Researcher: A phenylalanine near the end of the target's last strand stands out at this site, with the starting binder's side chains gathered around it. The target is a single-stranded DNA-binding protein from the Terrabacteria group.

Target sequence: MNKVILIGRTTKDIELKGDETKVANFTLAVIRNVNKEVTDFIPCVAFNHKAEILEKYVKKGNKVAIQGNIQISKYEKDGKTEYNTQVVVDEVFLQ

Starting binder: GGGDEDVLILDDDEMLLVVLMMELIIAEDPERVLRRGIRELRRNVKDPKKAERLVKALREFAREVKENRDRGPEFEAYMRARLKEILRELRRQ

Structure prediction before any mutation:
């Protein structure tokens, strides 16, 4: 099972990219429940219809709830192996 | 939902309910999530009558999660649809 539930605020307006597959990359600012002085900035990605909804309805600082899954990508940069971790959106709820 | 007309814009209390309902879908022990969720709704929802309406919705959803766990790969999709239906029902009240 690979499931994550987040509630947080977007850090920027959502930019929609792509042509046949629409893509929205965005960051959620999530305050830690145990230590409310700490905010995590969680990279997220949404595709197609969910990307379009986010771009259309979500402005910088708006609160959203998501259910997603964690995906790790591996790529080469300057001769080094790099890892990118992000949350892929499966469902989104808007405020 | 499908098109723009199916987009739900939620208030703070409804956002809390949605998060709790999503936790129930993935919970190994939904009764534990339900008991905590009831306490959180009663603590954080300012209007006591609204709090009890949301508690009732959470209890109903928890029952449905338990009743539908054996649907196999369709379970999550079915429960997400029920989640959205329950939100729409609350708005008509």
């Amino acid at each position: 099972m690979n499931k994550v539930i987040l509630i947080g605020r977007t850090t920027k307006d959502i930019e929609l990219k792509g042509d046949e597959t629409k893509v929205a990359n965005f960051t959620l600012a999530v305050i830690r429940n145990v230590n409310k002085e700490v905010t995590d900035f969680i990279p997220c990605v949404a595709f197609n219809h969910k990307a379009e909804i986010l771009e259309k309805y979500v402005k910088k600082g708006n609160k959203v709830a998501i259910q997603g899954n964690i995906q790790i990508s591996k790529y080469e940069k300057d001769g080094k192996t790099e890892y990118n971790t992000q949350v892929v959106v499966d469902e989104v709820f808007l405020q | 939902g499908g098109g723009d007309e199916d987009v739900l814009i939620l208030d703070d209390d409804e956002m809390l309910l949605v998060v709790l309902m999503m936790e129930l879908i993935i919970a190994e022990d939904p009764e534990r999530v339900l008991r905590r969720g009831i306490r959180e709704l009663r603590r954080n929802v300012k209007d006591p009558k609204k709090a009890e309406r949301l508690v009732k919705a959470l209890r109903e959803f928890a029952r449905e999660v338990k009743e539908n766990r054996d649907r196999g790969p369709e379970f999550e999709a079915y429960m997400r649809a029920r989640l959205k239906e329950i939100l729409r029902e609350l708005r008509r009240q």

Modeller: That residue is the target's Phe93. The binder lays a short strand alongside it and covers the neighbouring sheet with its first and fourth helices. All structures and binding effects here are computed, not measured.

Researcher: What does the mutation I9F do in the binder's strand?

Modeller: It is predicted to boost binding. Ile9 lies against the target's Leu94 and Gln95, and Phe9 keeps both while also reaching Tyr57, probably because a ring spans that gap better. The binder's Met15 and Val19 also gain contact with the target's Leu94 and Ile5, respectively. This candidate becomes the parent.

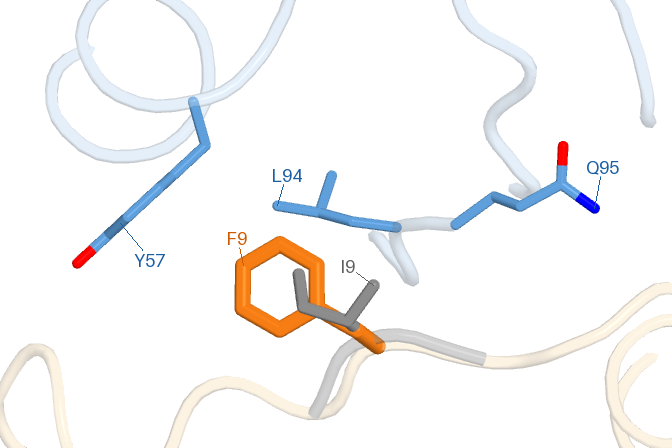
I9F is shown with the target's Tyr57, Leu94 and Gln95, with the old side chain gray, the new one orange and target residues blue. In every panel, a dashed line is a polar contact in that particular model; a bond that most other predictions lack is treated as absent in the text.

Researcher: And D12I, in the first helix?

Modeller: Predicted binding diminishes, so the parent stays. Asp12 forms a salt bridge with the target's Lys63 and a hydrogen bond to Gln95. Isoleucine can make neither and merely rests against Lys63, which likely accounts for the loss.

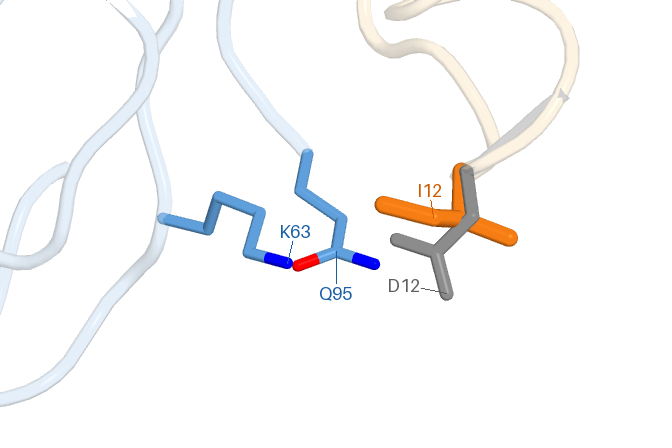
D12I is shown with the target's Lys63 and Gln95.

Researcher: How does V18L fare, further along that helix?

Modeller: It is predicted to leave binding about the same. Valine and leucine both touch the target's Phe93, so the extra carbon seems to add little. The parent keeps valine.

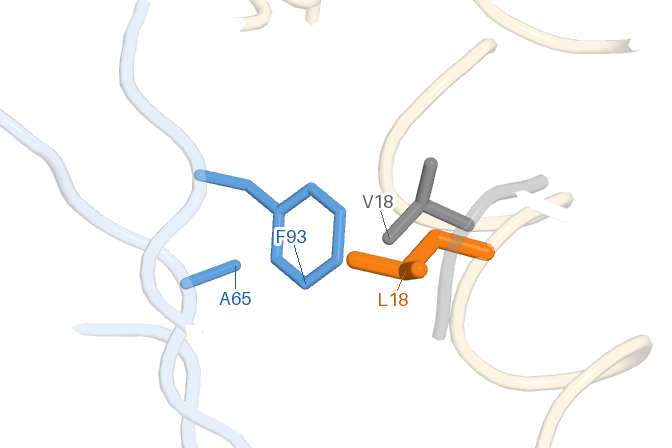
V18L appears beside the target's Ala65 and Phe93.

Researcher: What about E23Q, in the same helix?

Modeller: No real change in binding is expected. Glu23 only grazes the target's Ile5, and the uncharged glutamine settles against it more fully. That brings no evident benefit, and the mutation is dropped.

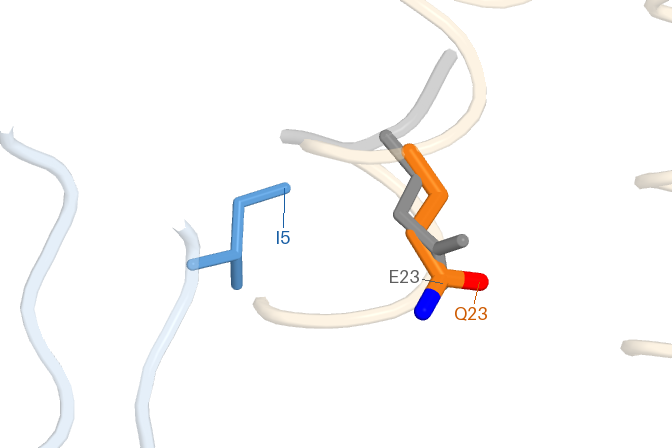
E23Q is drawn with the target's Ile5.

Researcher: What does V7I do in the loop before the binder's strand?

Modeller: Predicted binding holds steady. Val7 touches the target's Ile53, whereas Ile7 touches Tyr57, apparently an even trade of nonpolar contacts. The binder's Arg80 also loses a salt bridge to the target's Glu91. The parent is unchanged.

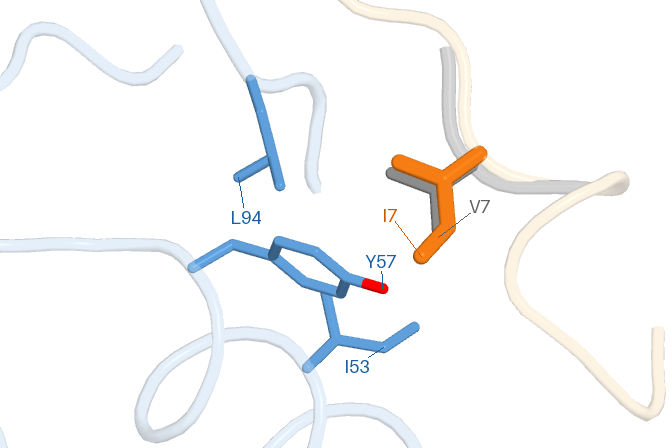
V7I is shown among the target's Ile53, Tyr57 and Leu94.

Researcher: And G1Q, at the binder's N-terminus?

Modeller: It makes little difference to predicted binding and is not kept. Gly1 just brushes the target's His49, and glutamine finds no lasting partner, as is plausible for a loose chain end.

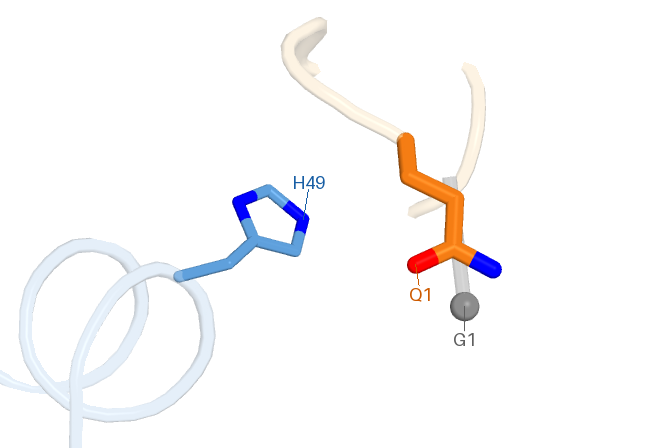
G1Q is shown near the target's His49, with the old binder overlaid on the new pose.

Researcher: What happens with V19W, in the first helix?

Modeller: This one is predicted to diminish binding. Val19 sits on the target's Ile5, and tryptophan spreads across Ile5, Leu6 and Ile7. However, the binder's Met22 loses its contact with the target's Phe93. The bulky ring may keep the helix from seating well, so the parent retains valine.

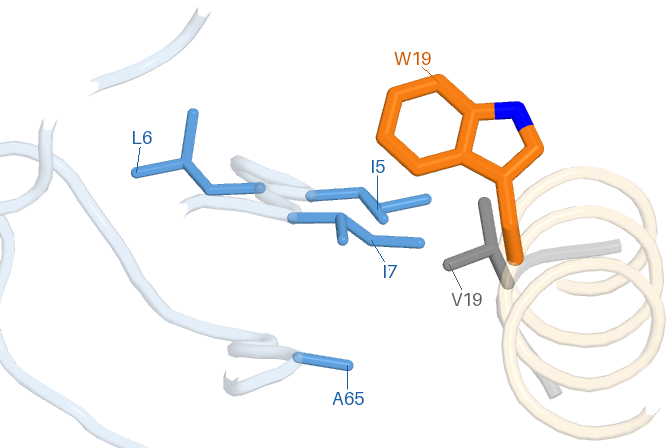
V19W is drawn with the target's Ile5, Leu6, Ile7 and Ala65.

Researcher: What about E23P?

Modeller: Binding is predicted to stay much as it is. Proline rests on the target's Ile5, which glutamate hardly reaches. It lacks the backbone NH used in helical hydrogen bonding, so a penalty would be unsurprising, and the contacts do not explain this tolerance. Glu23 stays.

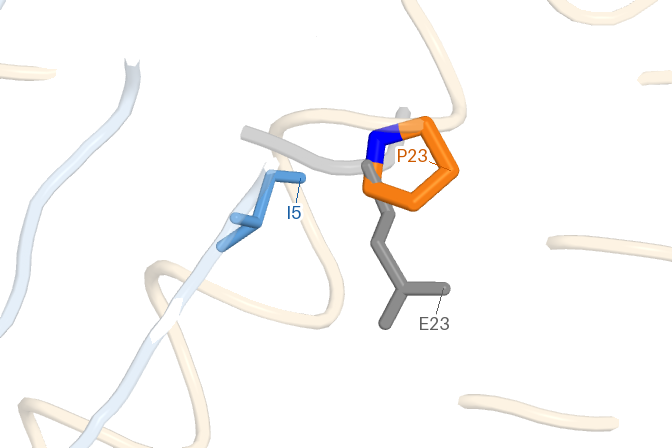
E23P appears next to the target's Ile5.

Researcher: How does I26L do, also in the first helix?

Modeller: The predicted effect on binding is negligible. Ile26 lies against the target's Lys3, and leucine touches both Lys3 and Ile5. The two isomers seem to cover this patch comparably, and the parent keeps isoleucine.

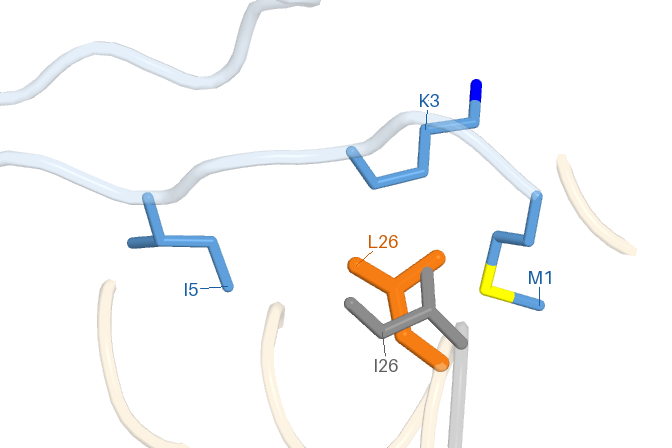
I26L is shown with the target's Met1, Lys3 and Ile5.

Researcher: Back in the strand, what does F9H do?

Modeller: It leaves predicted binding level with the parent. Histidine keeps the contacts with the target's Tyr57, Leu94 and Gln95 and adds a hydrogen bond to the Gln95 backbone, while the binder's Val7 and Met15 lose some packing. Either ring reaches Tyr57, which may be what counts here. Phe9 remains.

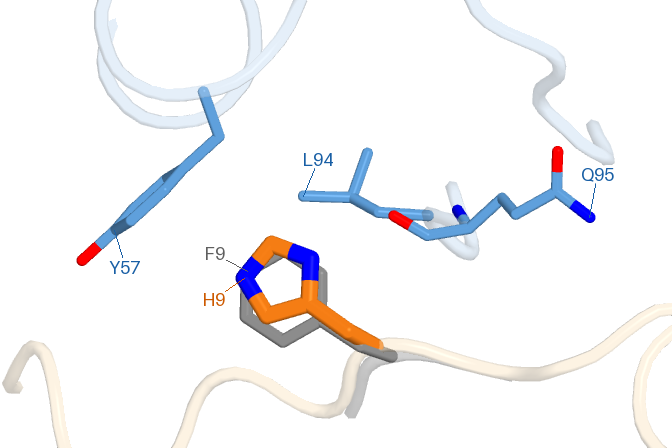
F9H is drawn with the target's Tyr57, Leu94 and Gln95.

Researcher: And D4E, in the N-terminal loop?

Modeller: Binding is expected to be essentially unaffected. Asp4 has a salt bridge to the target's Lys56 and a hydrogen bond to Tyr57, and glutamate gives up both, only skimming His49. These loop contacts may therefore contribute little. The mutation is not carried forward.

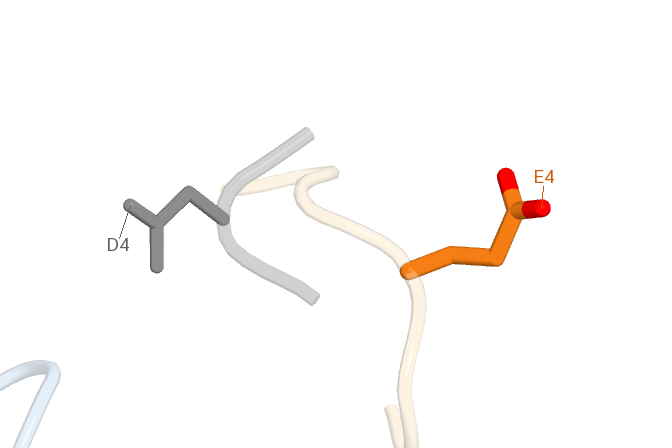
D4E is shown with the old binder overlaid on the new pose and no target residue near enough to draw.

Researcher: What comes of L87Y, in the fourth helix?

Modeller: Predicted binding hardly moves, and the parent stands. Leu87 touches the target's Phe93, while tyrosine makes no stable contact. The binder's Leu8 picks up Phe93 and its Gly3 backbone hydrogen-bonds to the target's His49, which may compensate.

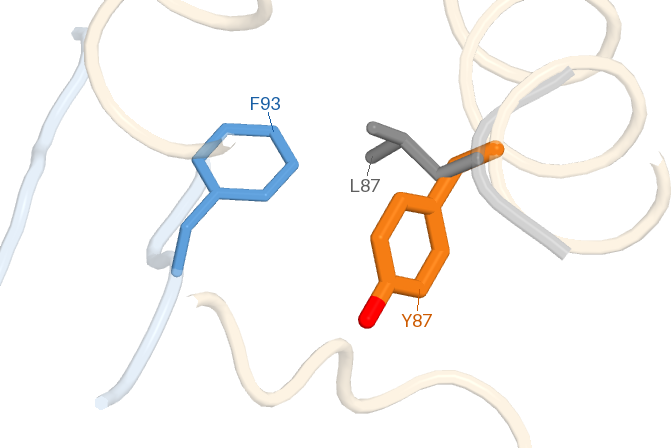
L87Y appears with the target's Phe93.

Researcher: What about L10E, in the binder's strand?

Modeller: It is predicted to diminish binding sharply. Leu10 presses against the target's Phe93, and its backbone hydrogen-bonds to that of Leu94, pairing the strands. With glutamate, no reliable bound arrangement emerges, so its contacts cannot be read. Placing a charge against the aromatic ring probably disrupts this anchor. The candidate is discarded.

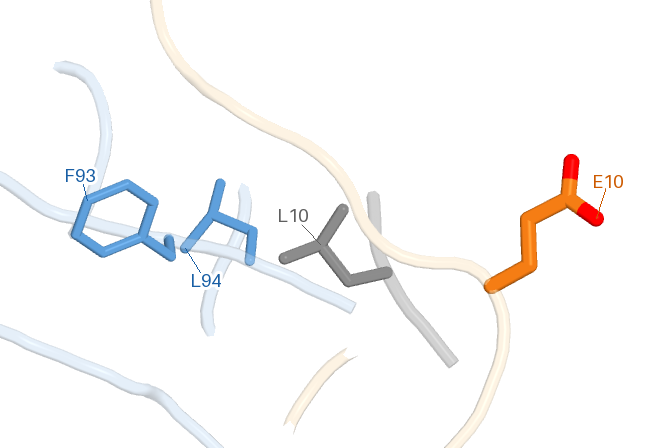
L10E is shown with the target's Phe93 and Leu94.

Researcher: And R80M, in the fourth helix?

Modeller: The mutation is predicted to boost binding. Arg80 has a salt bridge to the target's Glu91 and a hydrogen bond to Gln67, but it also sits near the like-charged Lys3. Methionine gives up those polar bonds, still touches Glu91 and reaches Phe93. Relief of repulsion and added nonpolar packing plausibly outweigh the loss. The binder's Leu8 and Ile26 also gain contact with the target's Phe93 and Ile5, respectively. This is the new parent, carrying I9F and R80M.

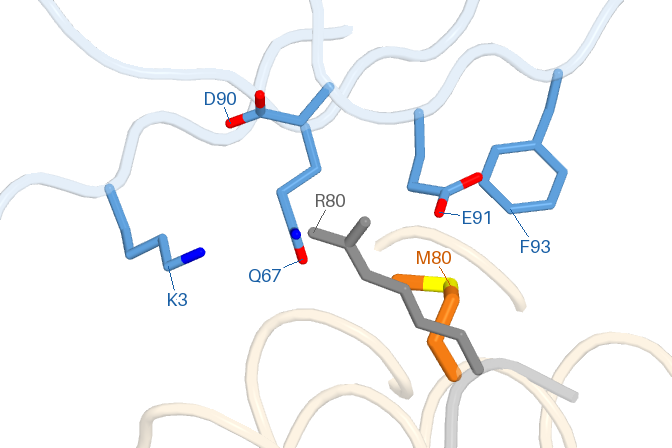
R80M is drawn with the target's Lys3, Gln67, Asp90, Glu91 and Phe93.

Researcher: What does L83K do, a turn further along?

Modeller: Predicted binding is diminished. Like leucine, lysine touches the target's Phe93, and it adds a salt bridge to Glu91. But the binder's Leu8 loses both its Phe93 contact and its backbone hydrogen bond to the target's Leu94. A charge here seems to unsettle the nonpolar cluster and the adjoining strand, so Leu83 stays.

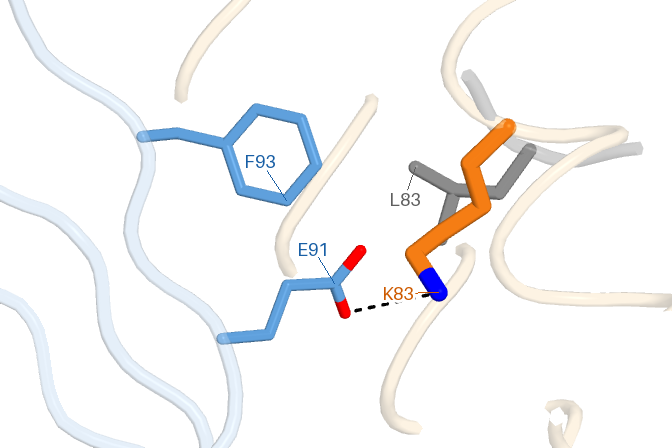
L83K is shown beside the target's Glu91 and Phe93.

Researcher: How does E23Q fare on this parent?

Modeller: Again, no appreciable change in binding is predicted. This time both glutamate and glutamine only graze the target's Ile5, which suggests a peripheral position. The parent is kept.

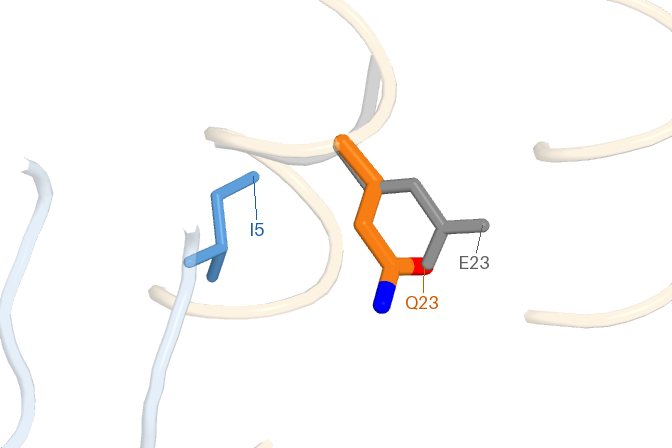
E23Q on the new parent appears with the target's Ile5.

Researcher: What about M15Y, in the first helix?

Modeller: It is predicted to diminish binding greatly. Met15 nestles among the target's Ile7, Lys63, Val64, Leu94 and Gln95. Tyrosine hydrogen-bonds to the Lys63 backbone but loses Ile7 and Val64, and the binder shifts. Its Asp4 lets go of the target's Lys56 and Tyr57, while its Asp6 gains a salt bridge to Lys50. The rigid ring probably cannot fit where flexible methionine does, and the candidate is set aside.

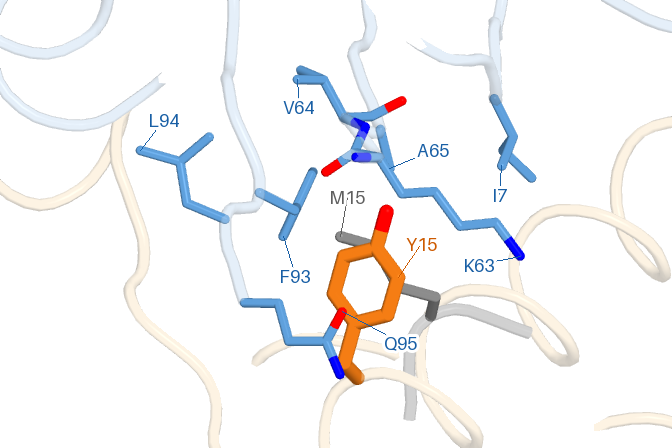
M15Y is shown among target residues including Ile7, Lys63, Val64, Leu94 and Gln95.

Researcher: And R92A, near the binder's C-terminus?

Modeller: Predicted binding is about unchanged. Neither arginine nor alanine holds a contact with the target, so there is apparently little to gain or lose. Arg92 stays.

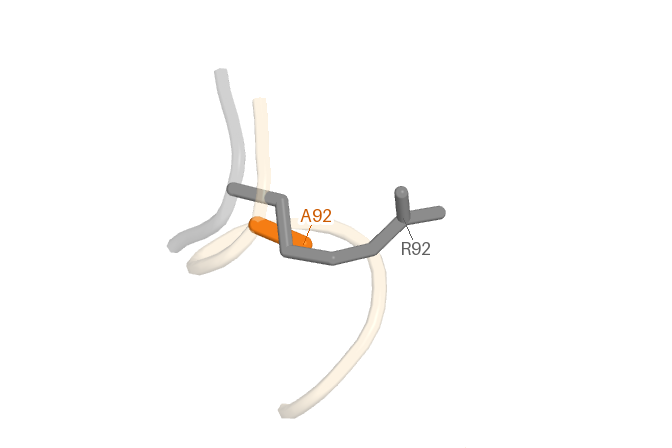
R92A is shown with no target residue close enough to draw.

Researcher: What does L8I do in the strand?

Modeller: It is predicted to bind about as well as the parent and is not adopted. Both residues touch the target's Phe93 and keep the backbone hydrogen bond to Leu94, so either branched shape seems adequate.

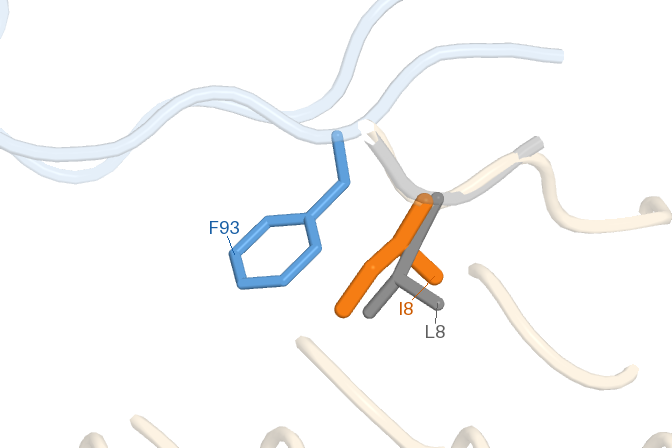
L8I is drawn with the target's Phe93.

Researcher: Which design is best overall?

Modeller: The parent with I9F and R80M. It is predicted to bind far better than the starting binder, and its modelled interface is a confident one.

Final binder: GGGDEDVLFLDDDEMLLVVLMMELIIAEDPERVLRRGIRELRRNVKDPKKAERLVKALREFAREVKENRDRGPEFEAYMMARLKEILRELRRQ

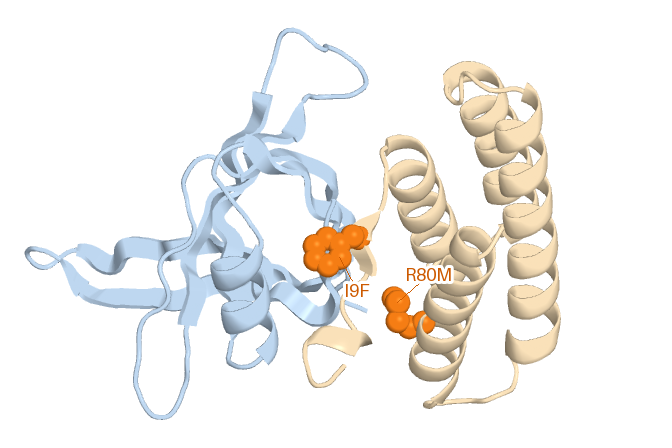
The whole final complex is shown with the target pale blue, the binder pale orange and the side chains that differ from the start as orange spheres.

Researcher: So what does this target want from a binder?

Modeller: The predictions favor a nonpolar collar around the target's Phe93, formed mainly by the binder's Leu8, Leu10, Val18, Met22, Met80 and Leu83, together with a strand whose backbone pairs with the target's Leu94. They also favor a ring at binder position 9 reaching the target's Tyr57, with phenylalanine and histidine about equal. On the first helix, they prefer aspartate at 12 facing the target's Lys63 and Gln95, flexible methionine at 15 and compact valine at 19.

They disfavor charged side chains at binder positions 10 and 83, arginine at 80 near the target's Lys3, isoleucine at 12, and bulky aromatics at 15 and 19. Positions 1, 4, 23, 87 and 92 tolerate the mutations tried, as do 7, 8, 18 and 26 with similar nonpolar residues. An added salt bridge or a wider contact is not favored when it costs packing around the target's Phe93.